# Designing a minibinder against a bacterial MOSC domain-containing protein

Target, a MOSC domain-containing protein: MREVDEARATVGRGLEGDRWRGRANGKRQVSLIQAEHLPVIARLLGREAVPPALVRRNLVVGGVNLEALRRLRFRIGEVVLEGSGACAPCAKMDDALGPGGFIAMMGMGGIVARVLEGGRLRVGDPIEALGWPD

Starting binder: MGKIVLYDGDFKNEEVMERLLEKYPDYIESIEELEDGSLQVEFLKEPKGDGFRSYEFKNAEELIELLEELASR

A model of the two together, with the target as the first chain:
Amino acid sequence: MREVDEARATVGRGLEGDRWRGRANGKRQVSLIQAEHLPVIARLLGREAVPPALVRRNLVVGGVNLEALRRLRFRIGEVVLEGSGACAPCAKMDDALGPGGFIAMMGMGGIVARVLEGGRLRVGDPIEALGWPD
Amino acid sequence: MGKIVLYDGDFKNEEVMERLLEKYPDYIESIEELEDGSLQVEFLKEPKGDGFRSYEFKNAEELIELLEELASR
């Protein structure tokens, strides 16, 4: 795995250079986790920290409630994403986090999204919802 | 945005994963190779009629076996 300062997203596919293989226009093209949730998960497990690579998420985002975006369109940099649901923890999560890791991640595992408009996104780019429900 | 993480590397199954997605477009939503060489697969439809669409396979041969069975129905 590799932390990068910027990446390109491709419509219907996800992030270039990422390992994930999905069908065209699939639901899981990019995974996101809320930065504020990582310390909560760590504390529930008695760990000092949970790095995002340990839980295999692409984008770590803060200052936003990702659950609100899980069915909405939003922009990061040049990229428009549409939330396509929760990113549930996998069975391997207890192997990564120890006993109780799967349960600790429930509700805080982040979201998956589709790429609707491709382009470049960079660390530090703001996140803007494109259609808040009234 | 705080971090961007890419999960790249030398994976054992990259070519076969691409071939399976191409060969079975009506069955597979996504495939991820884990660090131990196992494959986590999300299916479009329940492959065994048990309500589950997400399965882990120890290797590509186990996945191919299930896909060949599904395609023969």
């Amino acid at each position: 795995m590799r932390e990068v300062d910027e990446a390109r997203a491709t419509v219907g596919r996800g992030l270039e250079g990422d390992r994930w293989r999905g069908r065209a226009n699939g639901k899981r093209q990019v995974s996101l986790i809320q930065a504020e949730h990582l310390p909560v998960i760590a504390r529930l497990l008695g760990r000092e920290a949970v790095p995002p690579a340990l839980v295999r998420r692409n984008l770590v985002v803060g200052g936003v409630n990702l659950e609100a975006l899980r069915r909405l369109r939003f922009r990061i940099g040049e990229v428009v994403l549409e939330g396509s649901g929760a990113c549930a923890p996998c069975a391997k999560m207890d192997d990564a986090l120890g006993p109780g890791g799967f349960i600790a991640m429930m509700g805080m595992g982040g979201i998956v999204a589709r790429v609707l408009e491709g382009g470049r996104l960079r660390v530090g780019d703001p996140i803007e919802a494109l259609g808040w429900p009234d | 945005m705080g971090k961007i993480v890419l999960y790249d590397g030398d994976f054992k199954n990259e070519e076969v994963m691409e071939r399976l997605l191409e060969k079975y477009p009506d069955y597979i939503e996504s495939i991820e190779e884990l660090e131990d060489g196992s494959l986590q697969v999300e299916f479009l439809k329940e492959p065994k009629g048990d309500g589950f669409r997400s399965y882990e396979f120890k290797n590509a041969e186990e996945l191919i076996e299930l896909l060949e069975e599904l395609a023969s129905r």

All structures and outcomes here come from computed predictions, not from measurements.

## E to F at position 29

Q: Tell me what E to F at position 29 does to affinity for the target.

A: It lowers predicted affinity, so the starting binder remains the working design. An aromatic ring replaces an acid on the binder's second strand, but neither version is placed reliably on the target, so contacts cannot explain the loss.

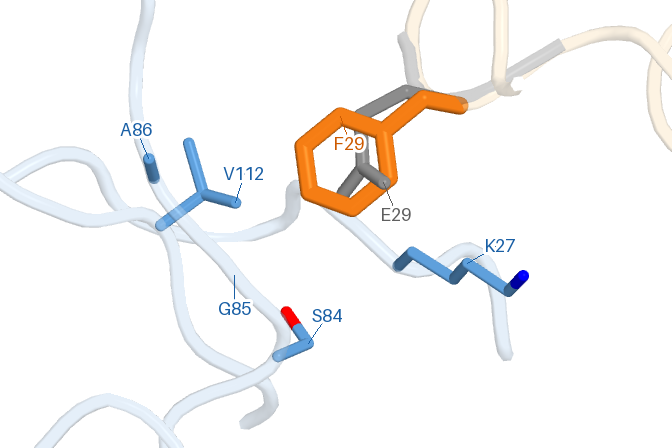
E to F at position 29 near target K27 and V112, with the old binder laid onto the new pose (old side chain gray, new orange, target blue). Throughout, dashed lines are the polar contacts of just the one model drawn; a bond that most other predictions lack is treated as absent in the text.

## V to Y at position 5, D to I at 8, F to M at 11

Q: What is your verdict on these substitutions: a help, a hindrance, or neither?

A: A predicted hindrance, and none is kept. They alter the binder's first strand and the following loop, and the binding geometry remains too uncertain to suggest a cause.

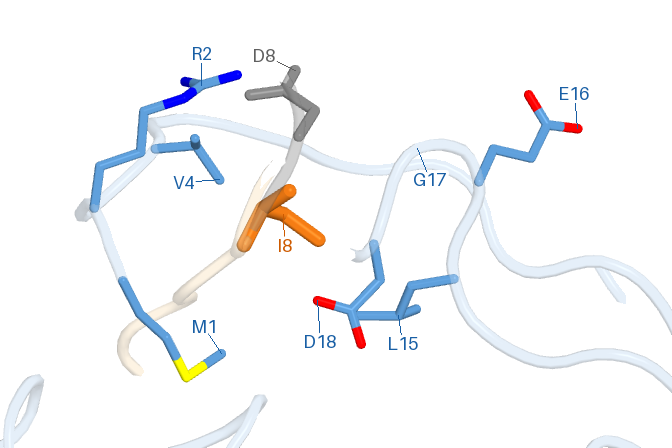
D to I at position 8 near target R2, L15 and D18, with the old binder laid onto the new pose.

## I to L at position 4, L to V at 6, E to I at 33

Q: Explain whether this variant gains or loses affinity compared with the working design.

A: It loses predicted affinity and is dropped. Hydrophobic residues in and after the binder's first strand change shape, and the second strand loses an acid. There is still no trustworthy interface to interpret.

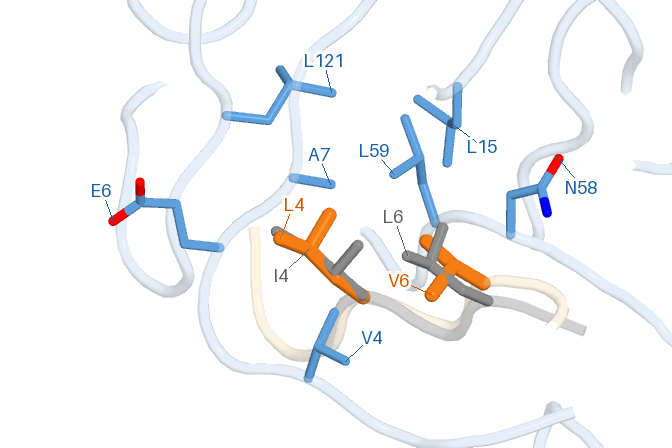
I to L at position 4 and L to V at 6, near target V4, L15 and L59.

## V to Y at position 5, E to T at 32

Q: Tell me whether these substitutions leave the binder binding better or worse.

A: Better, as modelled, and both are kept. The binder now adopts a credible pose. Its first-strand Y5 lies against target M1, E3, P52, A53, N58 and V60, hydrogen-bonds to E3 and pairs backbones with N58. Binder T32, on the second strand, only grazes target R19 and W20. Tyrosine looks the likelier contributor, though it is not isolated and also appeared in a losing combination.

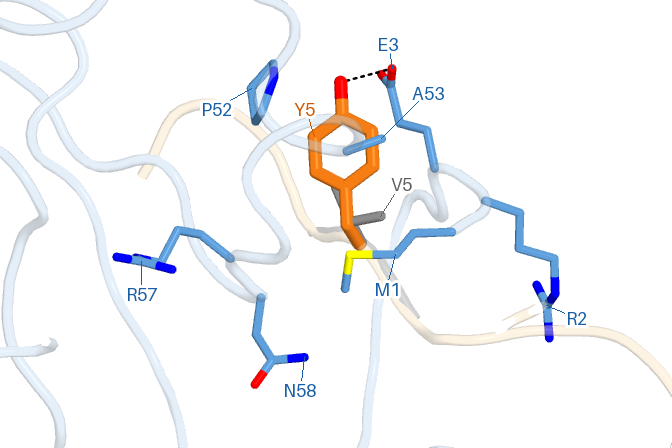
V to Y at position 5, near target E3, P52 and N58.

## T to I at position 32, L to S at 34

Q: Any binding benefit from these second-strand substitutions?

A: None. They are a predicted liability and are discarded. Binder L34 had rested against target R56, with a backbone hydrogen bond to R19, and the pose now becomes uncertain. Serine may be too small to replace that packing, although binder I32 could share the blame.

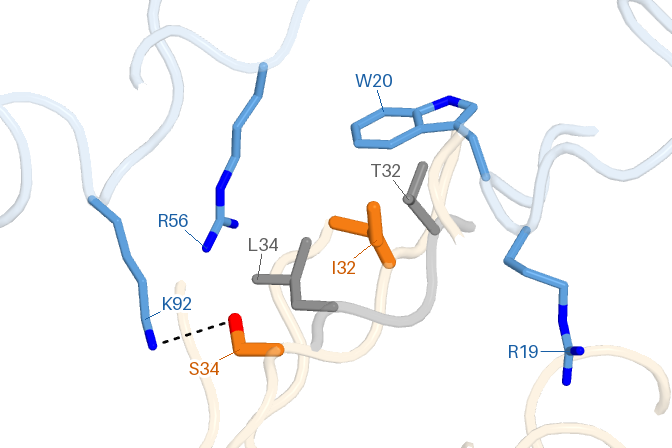
L to S at position 34 and T to I at 32, near target R19, W20 and R56.

## S to V at position 54

Q: Tell me what S to V at position 54 does to affinity.

A: It raises predicted affinity greatly and joins the working design. On the binder's fourth strand, serine scarcely reached target C90. Valine nestles against A88, P89 and C90 and forms a backbone hydrogen bond with A91, suggesting that this largely nonpolar loop prefers a nonpolar partner. Elsewhere, binder L21, E29 and F52 gain packing with target R23, K27 and C90 respectively.

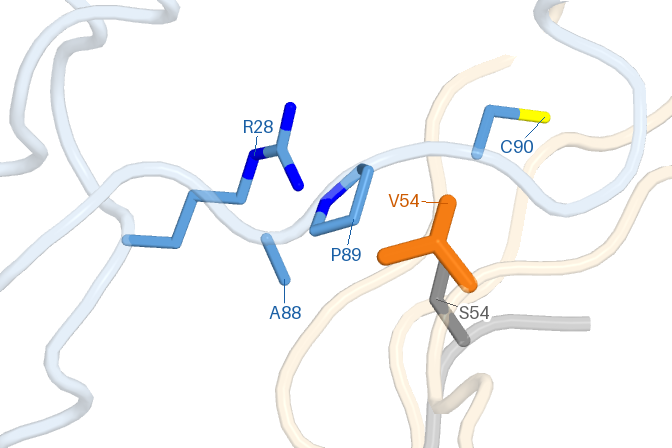
S to V at position 54, near target A88, P89 and C90.

## K to H at position 3, L to D at 44

Q: Could you give me your verdict on this pair: a help, a hindrance, or neither?

A: A large predicted hindrance, so neither stays. Binder H3 retains lysine's contacts with target E3 and V60 and adds a hydrogen bond to E3. Binder loop residue 44 trades packing on target R23 for a salt bridge. However, binder Y5 loses its hydrogen bond to target E3, and binder Y7 loses those to R19 and R56. These indirect losses may outweigh the new polar contacts.

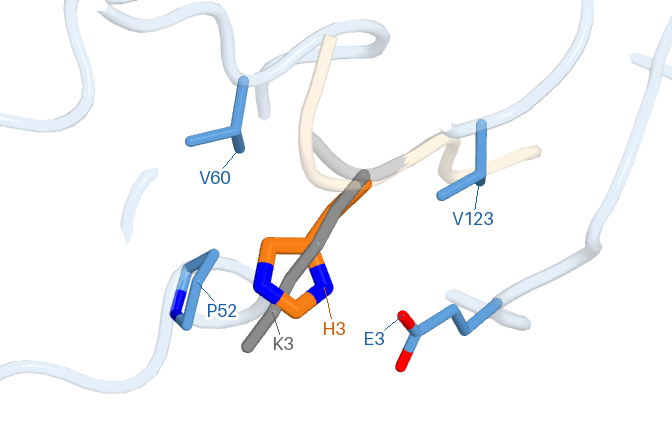
K to H at position 3, near target E3 and V60.

## G to L at position 2, I to E at 28, V to F at 54

Q: Explain whether this variant gains or loses affinity.

A: It loses heavily in the prediction and is set aside. Binder G2 had paired backbones with target V60, and binder I28 had brushed R23; now no dependable pose emerges. Phenylalanine may be too bulky for valine's place beside target P89 and C90, but the effects cannot be separated.

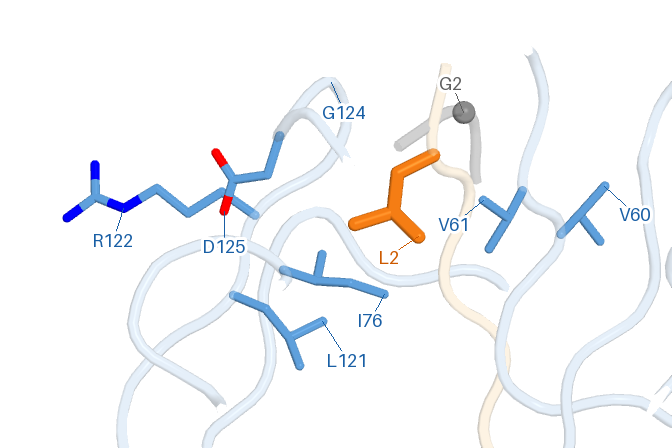
G to L at position 2, near target V60, I76 and L121.

## Y to D at position 7, T to L at 32, V to S at 54

Q: Tell me whether this variant binds better or worse than the working design.

A: Far worse, by prediction, and it is dropped. The pose becomes unreliable. Restoring serine undoes the earlier gain at binder position 54, a plausible cause. Replacing binder Y7 also removes a ring that lay against target M1 and R56.

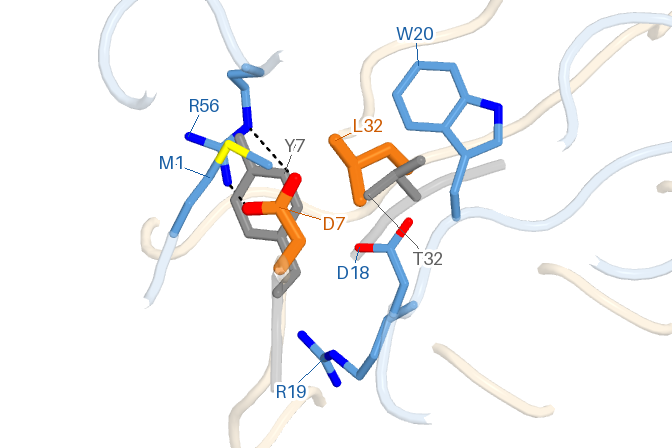
Y to D at position 7 and T to L at 32, near target M1, R19 and R56.

## D to L at position 8

Q: Any binding benefit from D to L at position 8?

A: No predicted benefit and no real harm, so D8 stays. In this binder loop, leucine gives up the salt bridge to target R2 but still packs there, adding contact with G17 and a backbone hydrogen bond to R19. Polar contacts from binder Y7 and E29 also lapse, and the gains and losses appear to cancel.

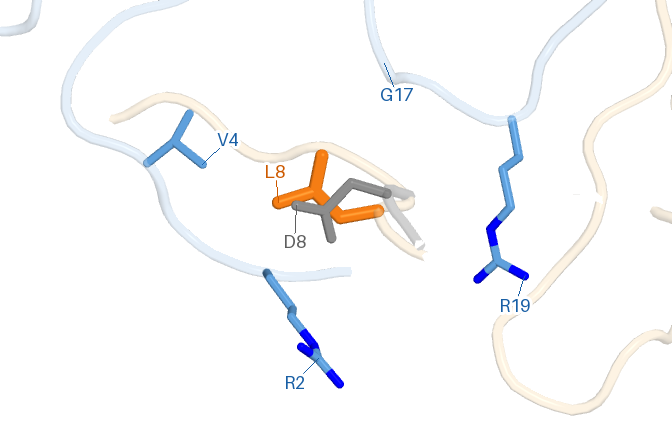
D to L at position 8, near target R2, G17 and R19.

## L to D at position 6, F to W at 11, L to Y at 21

Q: Tell me what these substitutions do to affinity.

A: They lower predicted affinity sharply and are rejected. The binder no longer docks convincingly. Its L6 had touched target V4, L15 and D18, where aspartate could be repelled by D18. Binder F11 and L21 had lain along the target loop from R19 to R23, where larger rings might not fit.

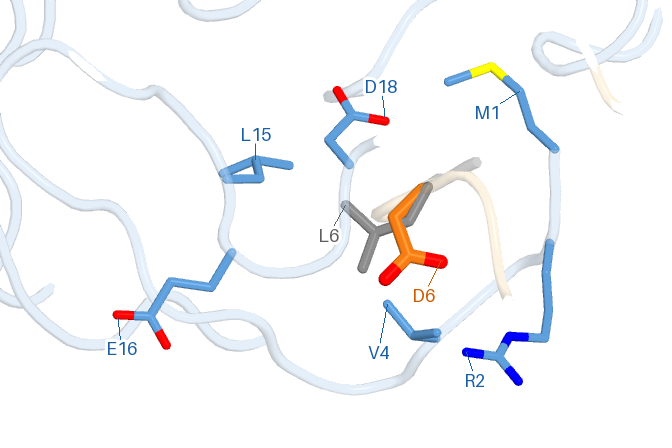
L to D at position 6, near target V4, L15 and D18.

## G to I at position 2, Y to E at 7, E to D at 35

Q: Your verdict on this variant: a help, a hindrance, or neither?

A: A predicted help, and it becomes the working design. Binder G2 offered only a backbone bond to target V60. Isoleucine instead pairs with G124 and packs into a largely hydrophobic patch including I76, L121, V123 and I127. In the binder's loops, E7 forms salt bridges with target R19 and R56, and D35 trades a hydrogen bond to target M1 for a salt bridge with R19. Both burial and charge pairing plausibly contribute.

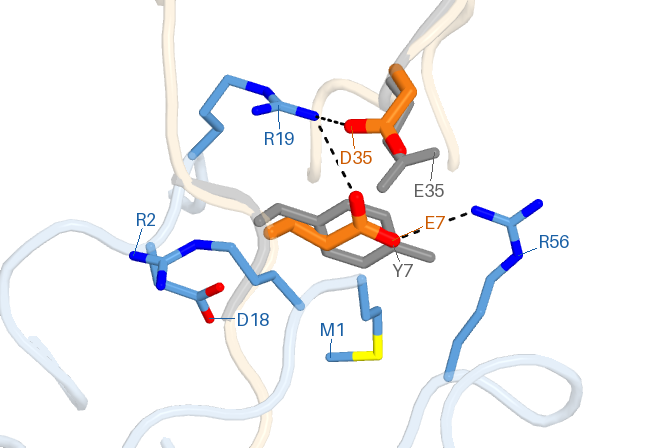
Y to E at position 7 and E to D at 35, near target M1, R19 and R56.

## Y to E at position 5, E to K at 7, T to Q at 32

Q: Explain whether this variant gains or loses affinity against the working design.

A: It loses predicted affinity and is not kept. Binder E5 packs less widely than tyrosine and sits near the acidic target E3. Binder K7 forfeits glutamate's salt bridges and brings positive charge beside target R56. Repulsion probably outweighs binder Q32's new hydrogen bond to target R19 and packing against W20.

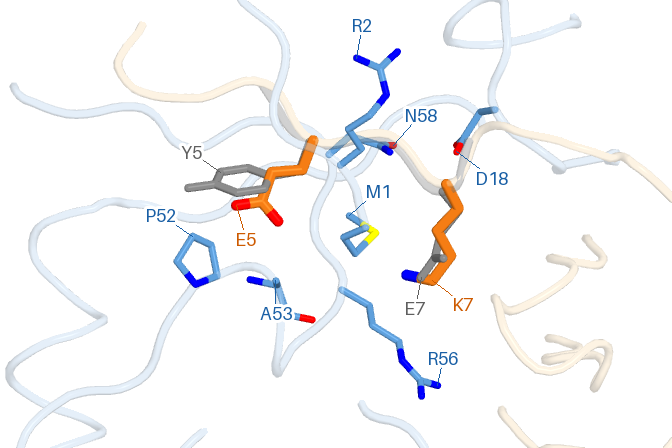
Y to E at position 5 and E to K at 7, near target P52, A53 and R56.

## M to G at position 1, V to A at 54

Q: Tell me whether this pair leaves binding better or worse.

A: Neither; predicted binding looks about equal, and the working design stands. Binder G1 keeps the backbone bond to target G62 but loses that to D125. Binder A54 still touches target C90, and its backbone bonds to P89 as well as A91, perhaps offsetting its reduced packing.

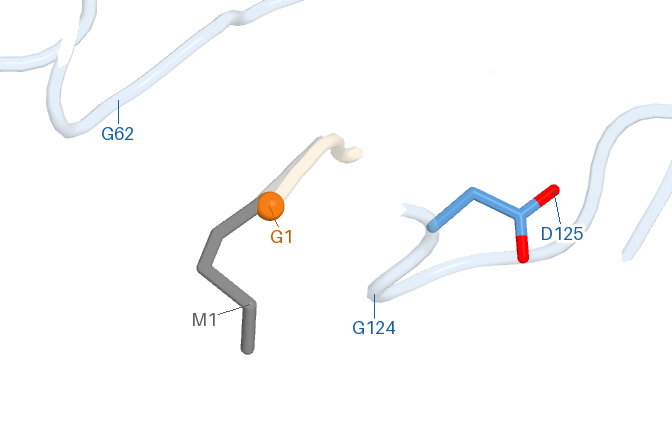
M to G at position 1, near target G62 and D125.

## F to Y at position 11, L to F at 21, I to V at 28

Q: Any binding benefit from these substitutions?

A: None. They are a severe predicted liability and are discarded. Binder Y11 exchanges packing on target R21 for hydrogen bonds to R21 and the backbones of D18 and W20. Binder F21, in the first helix, and V28 keep their predecessors' partners. The contacts do not explain so large a loss.

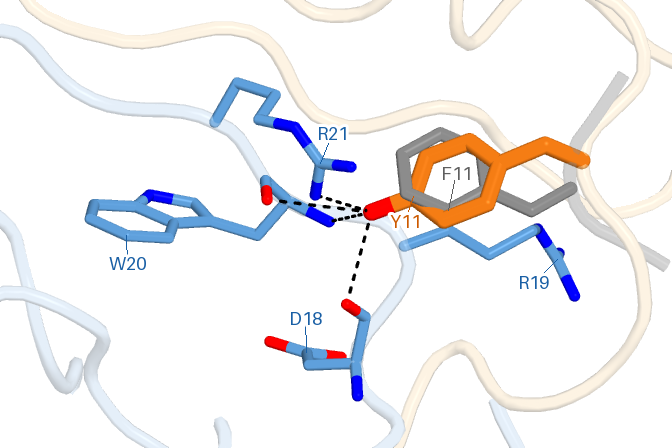
F to Y at position 11, near target D18, R19, W20 and R21.

## M to G at position 1, L to Q at 6, E to I at 56

Q: Tell me what this combination does to affinity.

A: It raises predicted affinity, and all three substitutions carry forward. Binder Q6 preserves leucine's packing against target V4, L15 and D18 while adding hydrogen bonds to D18 and the E16 backbone. A neutral amide seems suited to this partly acidic site. Binder I56 keeps contact with target C90 but leaves K92, and binder G1 retains the bond to G62. No substitution here can claim sole credit.

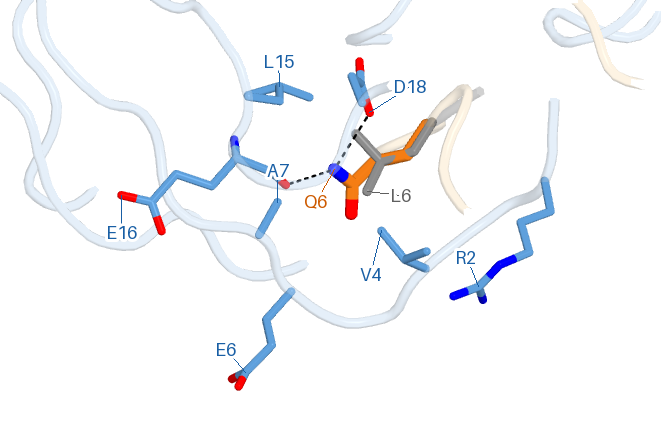
L to Q at position 6, near target V4, L15, E16 and D18.

## E to K at position 33, L to Y at 34, F to Y at 52

Q: Could you give me your verdict here: a help, a hindrance, or neither?

A: A major predicted hindrance, so the variant is dropped. Its placement is uncertain. Binder E33 had formed a salt bridge with target R19, which lysine would be expected to repel. The tyrosines might also disturb packing, at position 34 against target R56 and at 52 against C90, A91 and F102.

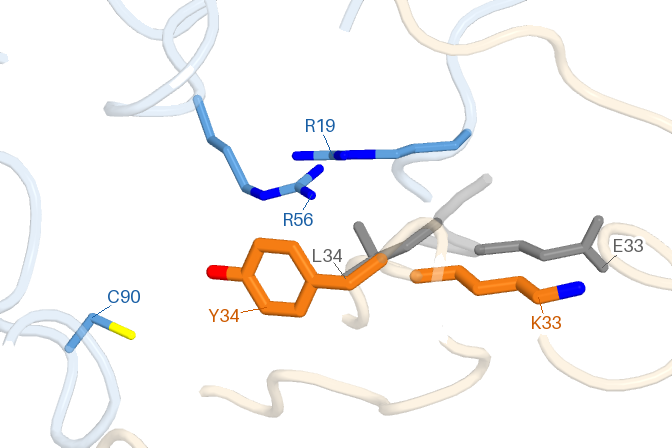
L to Y at position 34 and E to K at 33, near target R19, R56 and C90.

## G to M at position 1, I to V at 31, I to D at 56

Q: Explain whether affinity rises or falls with this variant.

A: Predicted affinity falls, and the working design is unchanged. Binder positions 1 and 31 keep their backbone bonds to target G62 and R21. Binder D56 gains a salt bridge to target R56 and touches K92, but leaves C90. That lost packing, or binder M17's lost contact with target R21, may matter more than the new charge pair.

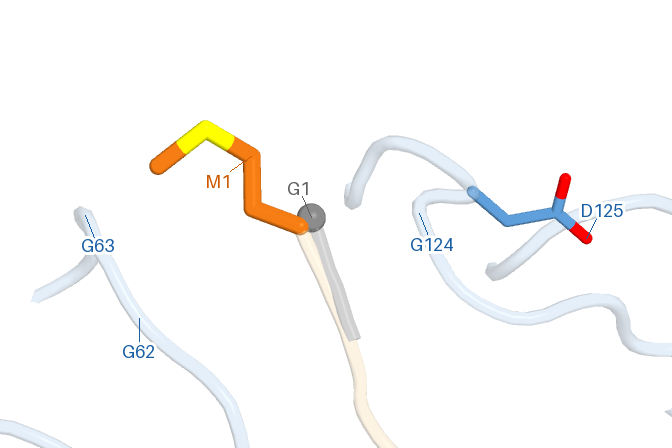
G to M at position 1, near target G62, G124 and D125.

## G to M at position 1, E to D at 29, D to E at 35

Q: Tell me whether these substitutions leave the binder binding better or worse.

A: Worse, as computed, and none is adopted. Binder D29 gains a salt bridge to target R23 but stops packing against R23 and K27. Binder E35 keeps the salt bridge to target R19 but loses the hydrogen bond to target M1, while the binder's own M1 adds contact with G124. Side-chain length may matter even when charge is conserved.

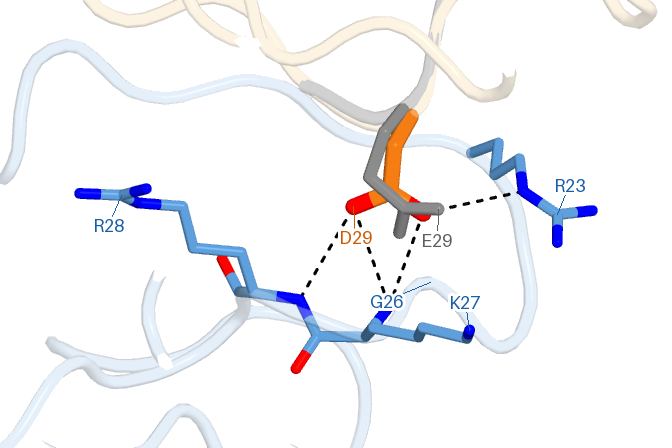
E to D at position 29, near target R23, G26, K27 and R28.

## What this target wants from a binder

The best design overall: GIKIYQEDGDFKNEEVMERLLEKYPDYIESITELDDGSLQVEFLKEPKGDGFRVYIFKNAEELIELLEELASR

It carries the substituted residues G1, I2, Y5, Q6, E7, T32, D35, V54 and I56, has a confidently modelled interface, and is predicted to bind far better than the start.

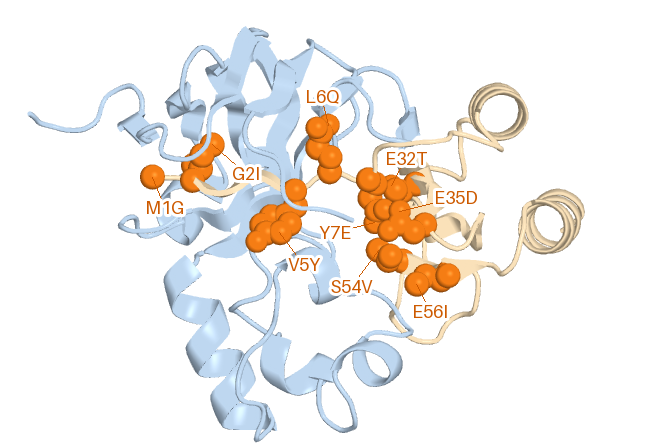
The final complex, target pale blue and binder pale orange, with side chains that differ from the start as orange spheres.

The predictions favor a binder whose N-terminal segment pairs backbones with the target. Along it, they favor hydrophobic I2 and I4 beside target L121, aromatic Y5 against P52 and V60, and a neutral hydrogen-bonding side chain at position 6 near target D18.

Facing the target's arginines, they favor acids at binder positions 7, 33 and 35 around R19, supported by nonpolar packing from binder F11, L21, L34 and L44. Against the target loop around C90, they favor nonpolar binder residues at 52, 54 and 56. Valine at 54 is the only gain traced to a single substitution, and alanine appears tolerated there.

The predictions disfavor variants that put like charges near target E3, D18, R19 or R56, add bulk at binder positions 11, 21, 34 or 54, or trade packing for a salt bridge at 29, 44 or 56. These cautions rest on combined substitutions, so each remains an inference.